# Nanobody replacements against an Austropuccinia psidii RNase H-like domain

The binder covered a mostly helical surface of the target, with a neighboring strand and loop, where hydrophobic side chains lay among charged ones. The target was the reverse transcriptase/retrotransposon-derived RNase H-like domain-containing protein of Austropuccinia psidii MF-1, possibly just one domain of it. Every structure and binding outcome here was computed, and none was measured.

Target sequence: MTEERVKAYEELEDSLTNAPFLLIPDSKVPFKLYIDACGEGLGAELHQTQIINDKSVEGPICFISRQIKPTEARYGESQVEFLCLVWSLEKLHYYLDGTVFDLITN

Starting nanobody (VHH): QVQLQESGGGLVQAGGSLRLSCAASGTLSSASSMGWYRQAPGKEREFVATIYSERLTDYADSVKGRFTISRDNAKNTVYLQMNSLKPEDTAVYYCAVLDLDGDGDDYWGQGTQVTVSS

Co-folded model of the target and the binder:
Amino acid sequence: MTEERVKAYEELEDSLTNAPFLLIPDSKVPFKLYIDACGEGLGAELHQTQIINDKSVEGPICFISRQIKPTEARYGESQVEFLCLVWSLEKLHYYLDGTVFDLITN
Amino acid sequence: QVQLQESGGGLVQAGGSLRLSCAASGTLSSASSMGWYRQAPGKEREFVATIYSERLTDYADSVKGRFTISRDNAKNTVYLQMNSLKPEDTAVYYCAVLDLDGDGDDYWGQGTQVTVSS
């Protein structure tokens, strides 16, 4: 299993146990941007790994999503992934503009 | 309203090059991308290339390494540099401005013919 697949699995477990709990963003900590796109929708999760009580904790800052338009339903897989990336950067520019962050795709 | 005008199409021999231009009139939303699509006779319109920013570009597998998309924000113009052209690239090429947010409008040009002779 790749590191990306292991991270996706761990993320699912975290979502089931910690939702709707969100971390307060720390501007001194790099962000992680997870994107996921399919024929029905685009989704992204903004995360950070913060030190809380001397322990490393990864958790979500926010979640965004939208439905695929009928015209977008004809896109190929790479085109939909590109759309998801660009859309998420636009929606999350408040956090991500001028920063270095990790991009995690499936 | 946005209007798109393509130029640069024509007849070229296989192995040759063409540069397409698409000028946008009107105000583009910051949440839009510009790109190129093409349609050969009897086929559905297919994706060729798209650009959101200098570093955020995508290409169809069939054109990777041969075509390069670029944008001049000052002129509100997108370009498609087409190298190593093949007869299979013969099509009407359409410029498009596509809304990223899902609620806005997409805009399409009238198309420019590219014909690659063997």

Numbering runs sequentially along each chain, without an antibody scheme. Every replacement was made in the binder, on the incumbent, meaning the best design so far.

## 1. G102->P

G102, in CDR3, only grazed the target's R66 and K69. The prediction was that G102->P may leave the binder less potent than the incumbent. The variant could not be placed reliably on the target. Proline restricts the backbone, so the loop may have needed glycine's freedom here.

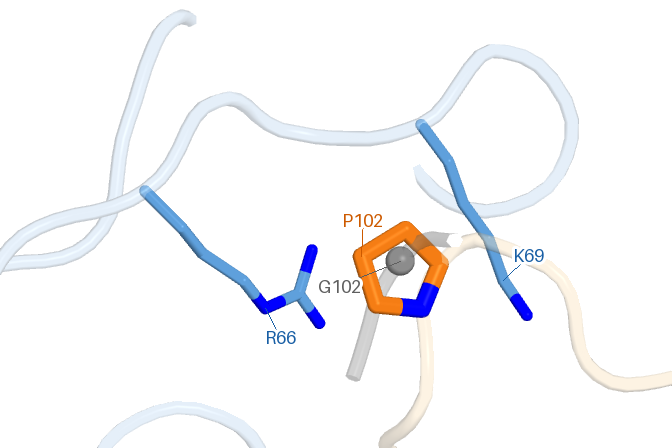
G102->P near target R66 and K69, with the old side chain gray, the new one orange and target residues blue. These views use one predicted model apiece and draw its polar contacts as dashes; the discussion ignores those that don't recur across predictions.

## 2. L56->Y, L98->I, D106->E

L56 in CDR2 rested against target F82. In CDR3, L98 brushed target Y75, while D106 formed a salt bridge with target K69 and a hydrogen bond to T71. Once all three replacements were introduced, the modelled interaction weakened. No dependable pose emerged, and the loss could not be assigned to any one change.

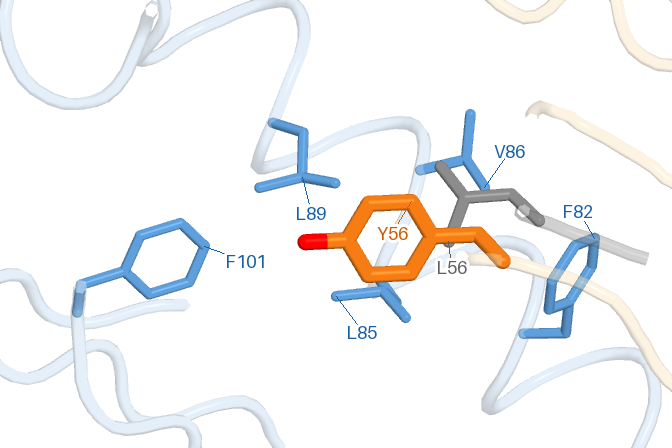
L56->Y with target F82, L85, V86, L89 and F101.

## 3. D58->G

D58, in CDR2, lay against target F82. The D58->G variant was predicted to lower affinity, and its placement was uncertain. Glycine has no side chain to cover the aromatic ring and also loosens the backbone, either of which could have mattered.

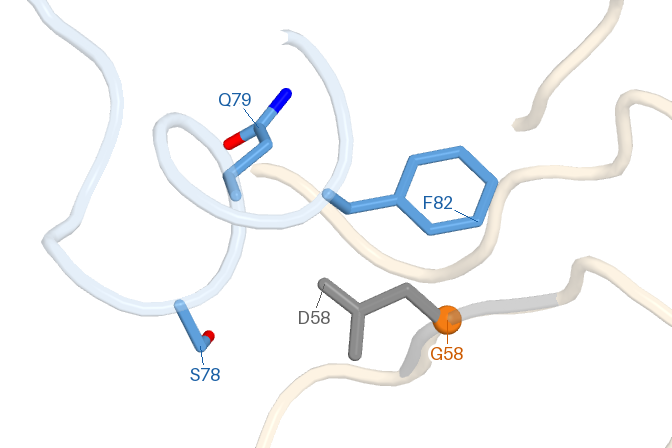
D58->G, laid onto the earlier design's pose, with target S78, Q79 and F82.

## 4. Y52->L

Consider Y52->L, at a CDR2 tyrosine that contacted target V86 and hydrogen-bonded to E90. Predicted affinity fell relative to the incumbent, with no trustworthy pose. Leucine is hydrophobic but has no hydroxyl, so it could probably do only part of tyrosine's job.

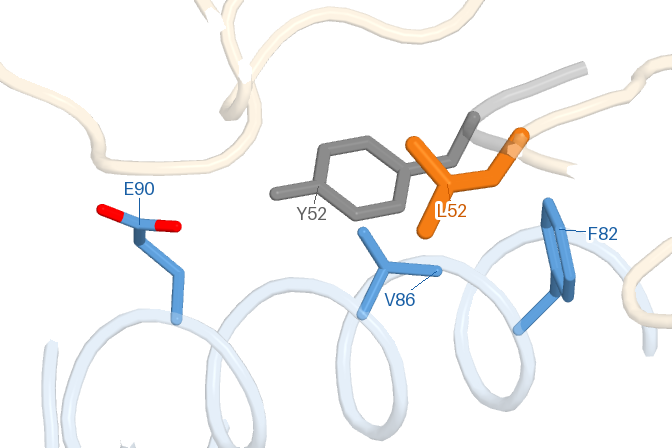
Y52->L with target F82, V86 and E90.

## 5. Y52->R

If the same tyrosine, touching target V86 and E90, became arginine, binding was expected to be compromised. This complex was also unresolved. Arginine could in principle pair with E90, but it lacks an aromatic ring. With the leucine result, this suggested that the site favored a ring and a polar tip together.

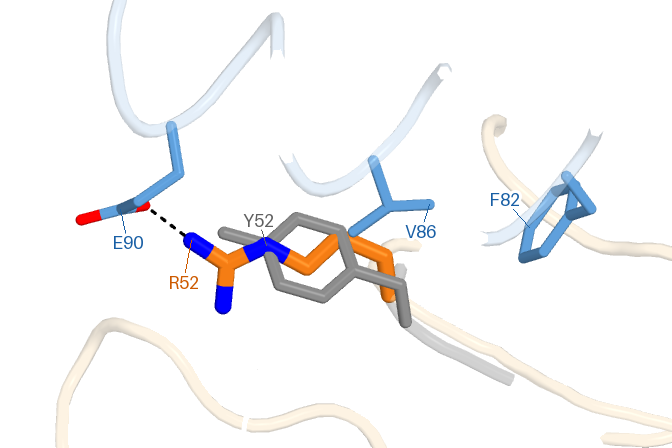
Y52->R with target F82, V86 and E90.

## 6. S30->E, L100->F, G104->P

S30 in CDR1 lightly touched target E90. In CDR3, L100 met target V86 and hydrogen-bonded through its backbone to R66, while G104 skimmed K69. Together, the replacements were predicted to make the binder far less potent than the incumbent, and no reliable pose was found. Repulsion from E90, crowding at position 100 and a stiffened loop were all plausible causes, but none was isolated.

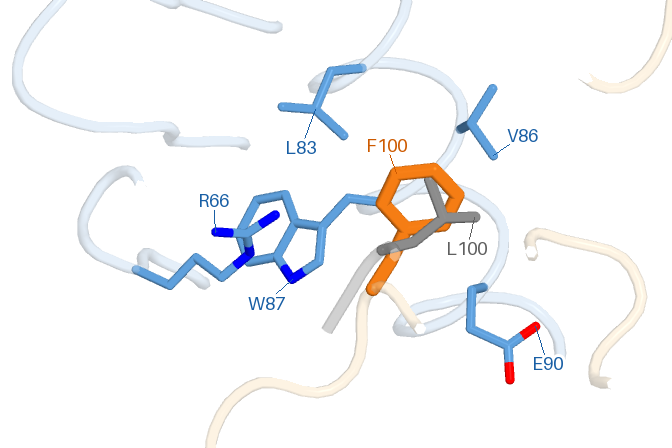
L100->F with target R66, L83, V86, W87 and E90.

## 7. L28->I, S32->T, L56->I

L28 and S32 in CDR1 had no persistent target contact, whereas L56 leaned on target F82. With these replacements in place, the computed interaction weakened and the binder's position became uncertain. Each added a branch close to the backbone, which may have disturbed the loops, but the contacts did not explain the result.

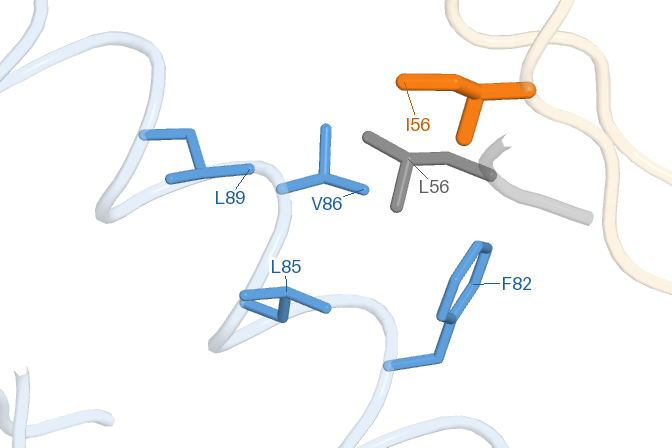
L56->I with target F82, L85, V86 and L89.

## 8. L56->R

This design changed only L56, the neighbor of target F82. The L56->R variant came out as affinity-lowering in the prediction, without a dependable pose. The nearby target residues F82, L85, V86 and L89 were all hydrophobic, so a charged group was probably poorly accommodated.

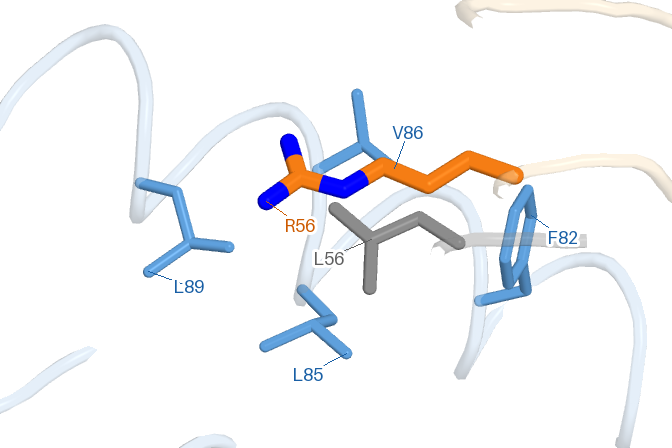
L56->R with target F82, L85, V86 and L89.

## 9. T50->F, T57->F, D99->M

In CDR2, T50 sat against target F82 and T57 scarcely reached it. D99 in CDR3 held target K69 through a salt bridge and a backbone hydrogen bond. With all three replaced, predicted affinity dropped below the incumbent's, and the pose was unclear. Methionine could not keep the salt bridge, though the added rings might equally have crowded CDR2.

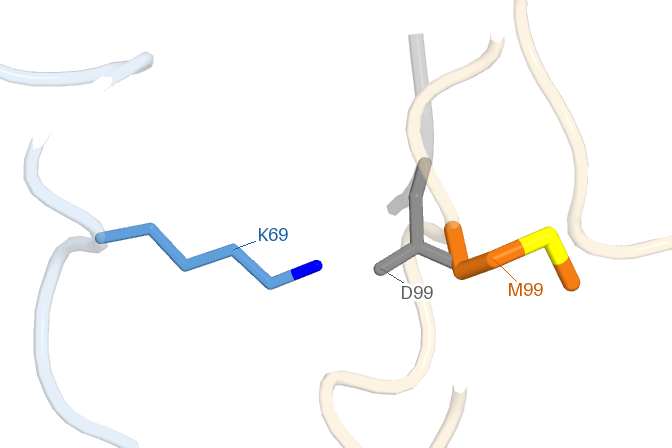
D99->M with target K69.

## 10. S30->H

The incumbent was still the starting design, whose S30 made only glancing contact with target E90. If that serine became histidine, binding was expected to improve. H30 formed a hydrogen bond to E90, probably because the longer side chain brought a donor within reach of the carboxylate. This design became the incumbent.

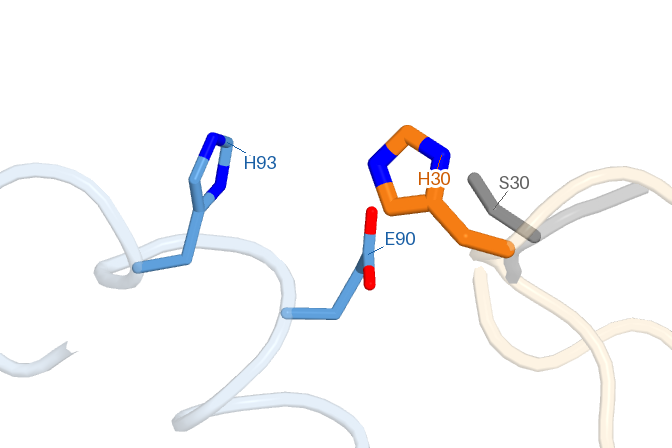
S30->H with target E90 and H93.

## 11. D58->N

D58 was in contact with the ring of target F82. The prediction was that D58->N may render the binder far more potent than the incumbent. N58 kept that contact and hydrogen-bonded to the backbone of target S78. Elsewhere, binder G104 gained a backbone hydrogen bond to target K69, and binder T50 lost its contact with F82.

Asparagine is about the size of aspartate, but it is neutral and can donate a hydrogen bond. That likely suited a partly buried spot beside a ring, and glycine had offered neither bulk nor a side-chain donor. The replacement was carried forward with H30.

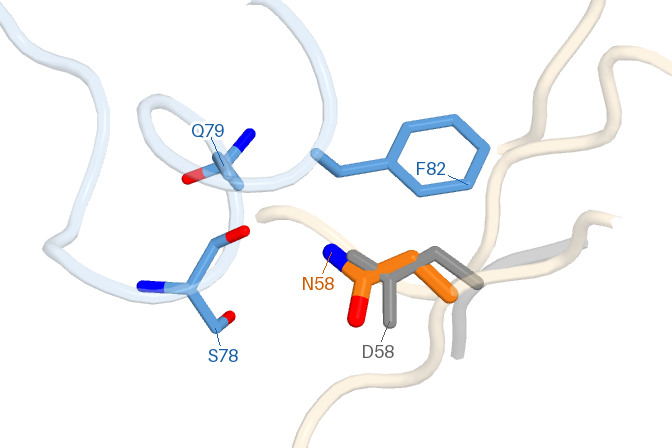
D58->N with target S78, Q79 and F82.

## 12. A31->P, L100->I, D101->S

A31 in CDR1 touched target E90. L100 contacted target V86 and bonded through its backbone to R66, and D101 formed a salt bridge with target K91. Once these replacements were introduced, the modelled interaction strengthened.

P31 stayed against E90, and I100 kept the R66 bond while contacting target L83, V86 and W87. S101 gave up the salt bridge and only brushed R66 and W87. Binder D106 lost its salt bridge to target K69, and binder D99 came close to the like-charged target E72. Broader hydrophobic contact may have outweighed those costs, although no replacement could be credited alone. All three entered the incumbent.

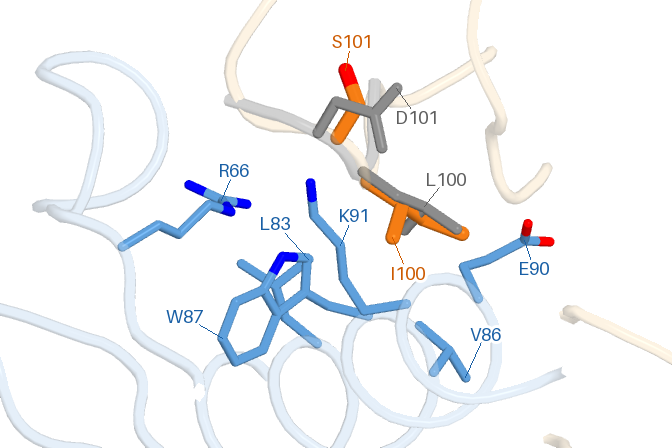
L100->I and D101->S with target R66, L83, V86, W87, E90 and K91.

## 13. I100->R

I100 lay against target L83, V86 and W87, with its backbone bonded to R66. The I100->R variant was predicted to lower affinity sharply. R100 retained the R66, L83 and V86 contacts and gained a salt bridge with target E90, but lost W87. Binder N58 also settled against target S78. The new ion pair apparently could not repay the cost of putting a charge into this hydrophobic patch.

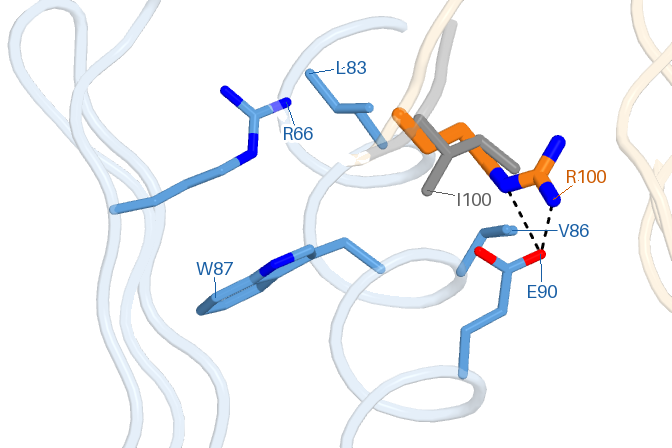
I100->R with target R66, L83, V86, W87 and E90.

## 14. L56->Y

Consider L56->Y, this time alone, at the leucine resting on target F82. Predicted affinity was about the same as the incumbent's. Y56 kept F82 and also reached target L89, so the patch seemed to accept a ring without rewarding it. This hinted that the other replacements had mattered in design 2, although the background had since changed. L56 was retained.

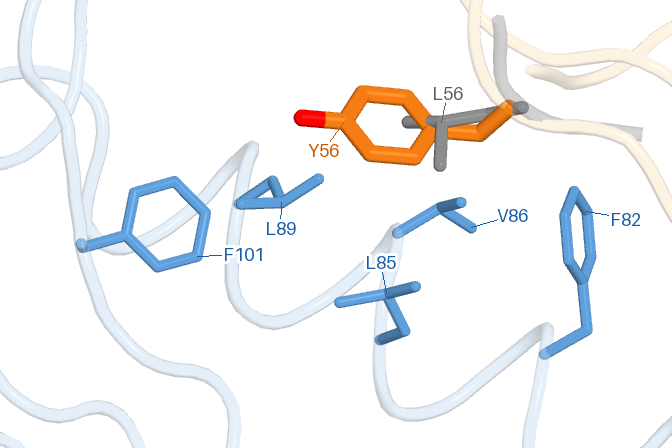
L56->Y with target F82, L85, V86, L89 and F101.

## 15. P31->L

P31 sat against target E90. If it became leucine, binding was expected to suffer. L31 still touched E90, and binder T50 regained contact with target F82, so the contacts did not account for the decline. Proline may have helped hold CDR1 in shape. The incumbent stood.

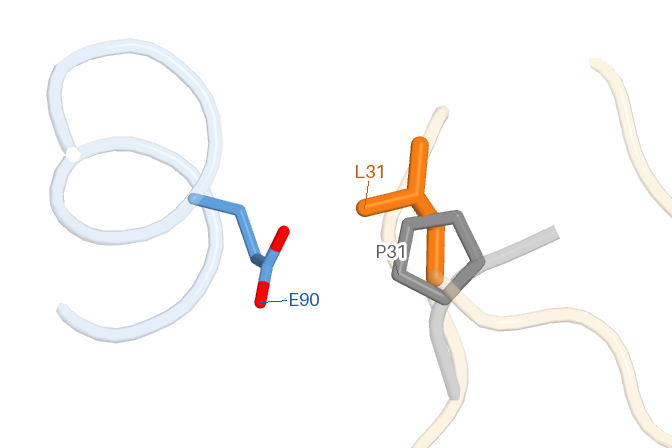
P31->L with target E90.

## 16. I100->Y

I100 covered target L83, V86 and W87 beside its backbone bond to R66. The prediction was that I100->Y may leave the binder less potent than the incumbent. Y100 kept R66, V86 and W87 but traded L83 for target E90. Binder D106 recovered its salt bridge with target K69, but binder Y52 lost its hydrogen bond and packing with E90, and binder L56 came away from target F82. The larger ring probably displaced CDR2, and the replacement was dropped.

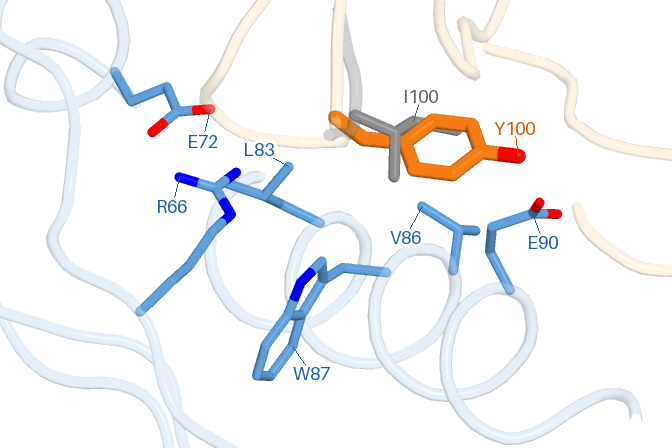
I100->Y with target R66, E72, L83, V86, W87 and E90.

## What the target wants from a binder

The best was design 12, carrying S30->H, A31->P, D58->N, L100->I and D101->S. It was predicted to bind far better than the start, with a confidently modelled interface.

Final sequence: QVQLQESGGGLVQAGGSLRLSCAASGTLSHPSSMGWYRQAPGKEREFVATIYSERLTNYADSVKGRFTISRDNAKNTVYLQMNSLKPEDTAVYYCAVLDISGDGDDYWGQGTQVTVSS

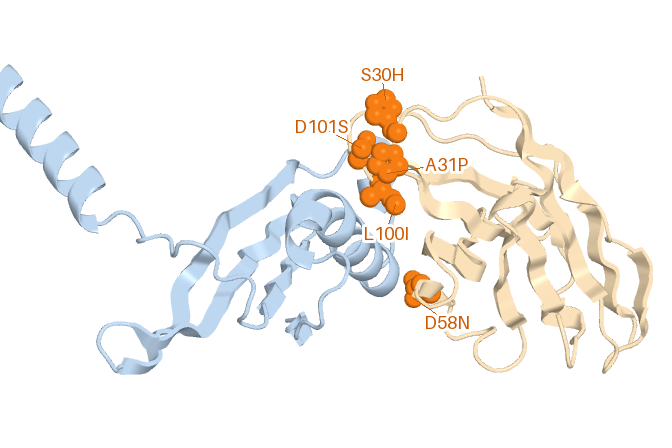
The final complex, with the target pale blue, the binder pale orange and side chains that differ from the start as orange spheres.

The predictions favored hydrophobic cover for the target's helical face, with well-placed hydrogen bonds around it. In CDR2, that meant tyrosine at 52 against target F82, V86 and E90, leucine or tyrosine at 56 against F82, and a small neutral amide at 58 bonding to S78. The binder's framework Y37 and F47 met target Q79.

In CDR3, the favored choice at 100 was a compact aliphatic side chain against target L83, V86 and W87, with its backbone bonded to R66. Binder D99 and the G104 backbone held target K69. In CDR1, the predictions preferred proline to leucine at 31, beside target E90, and histidine to serine at 30, although the histidine's hydrogen bond was not among the final design's main contacts.

They disfavored arginine at binder positions 52, 56 and 100, leucine at 52, tyrosine at 100, glycine at 58 and proline at 102. On this surface, an extra salt bridge appeared to be worth less than preserving the hydrophobic fit.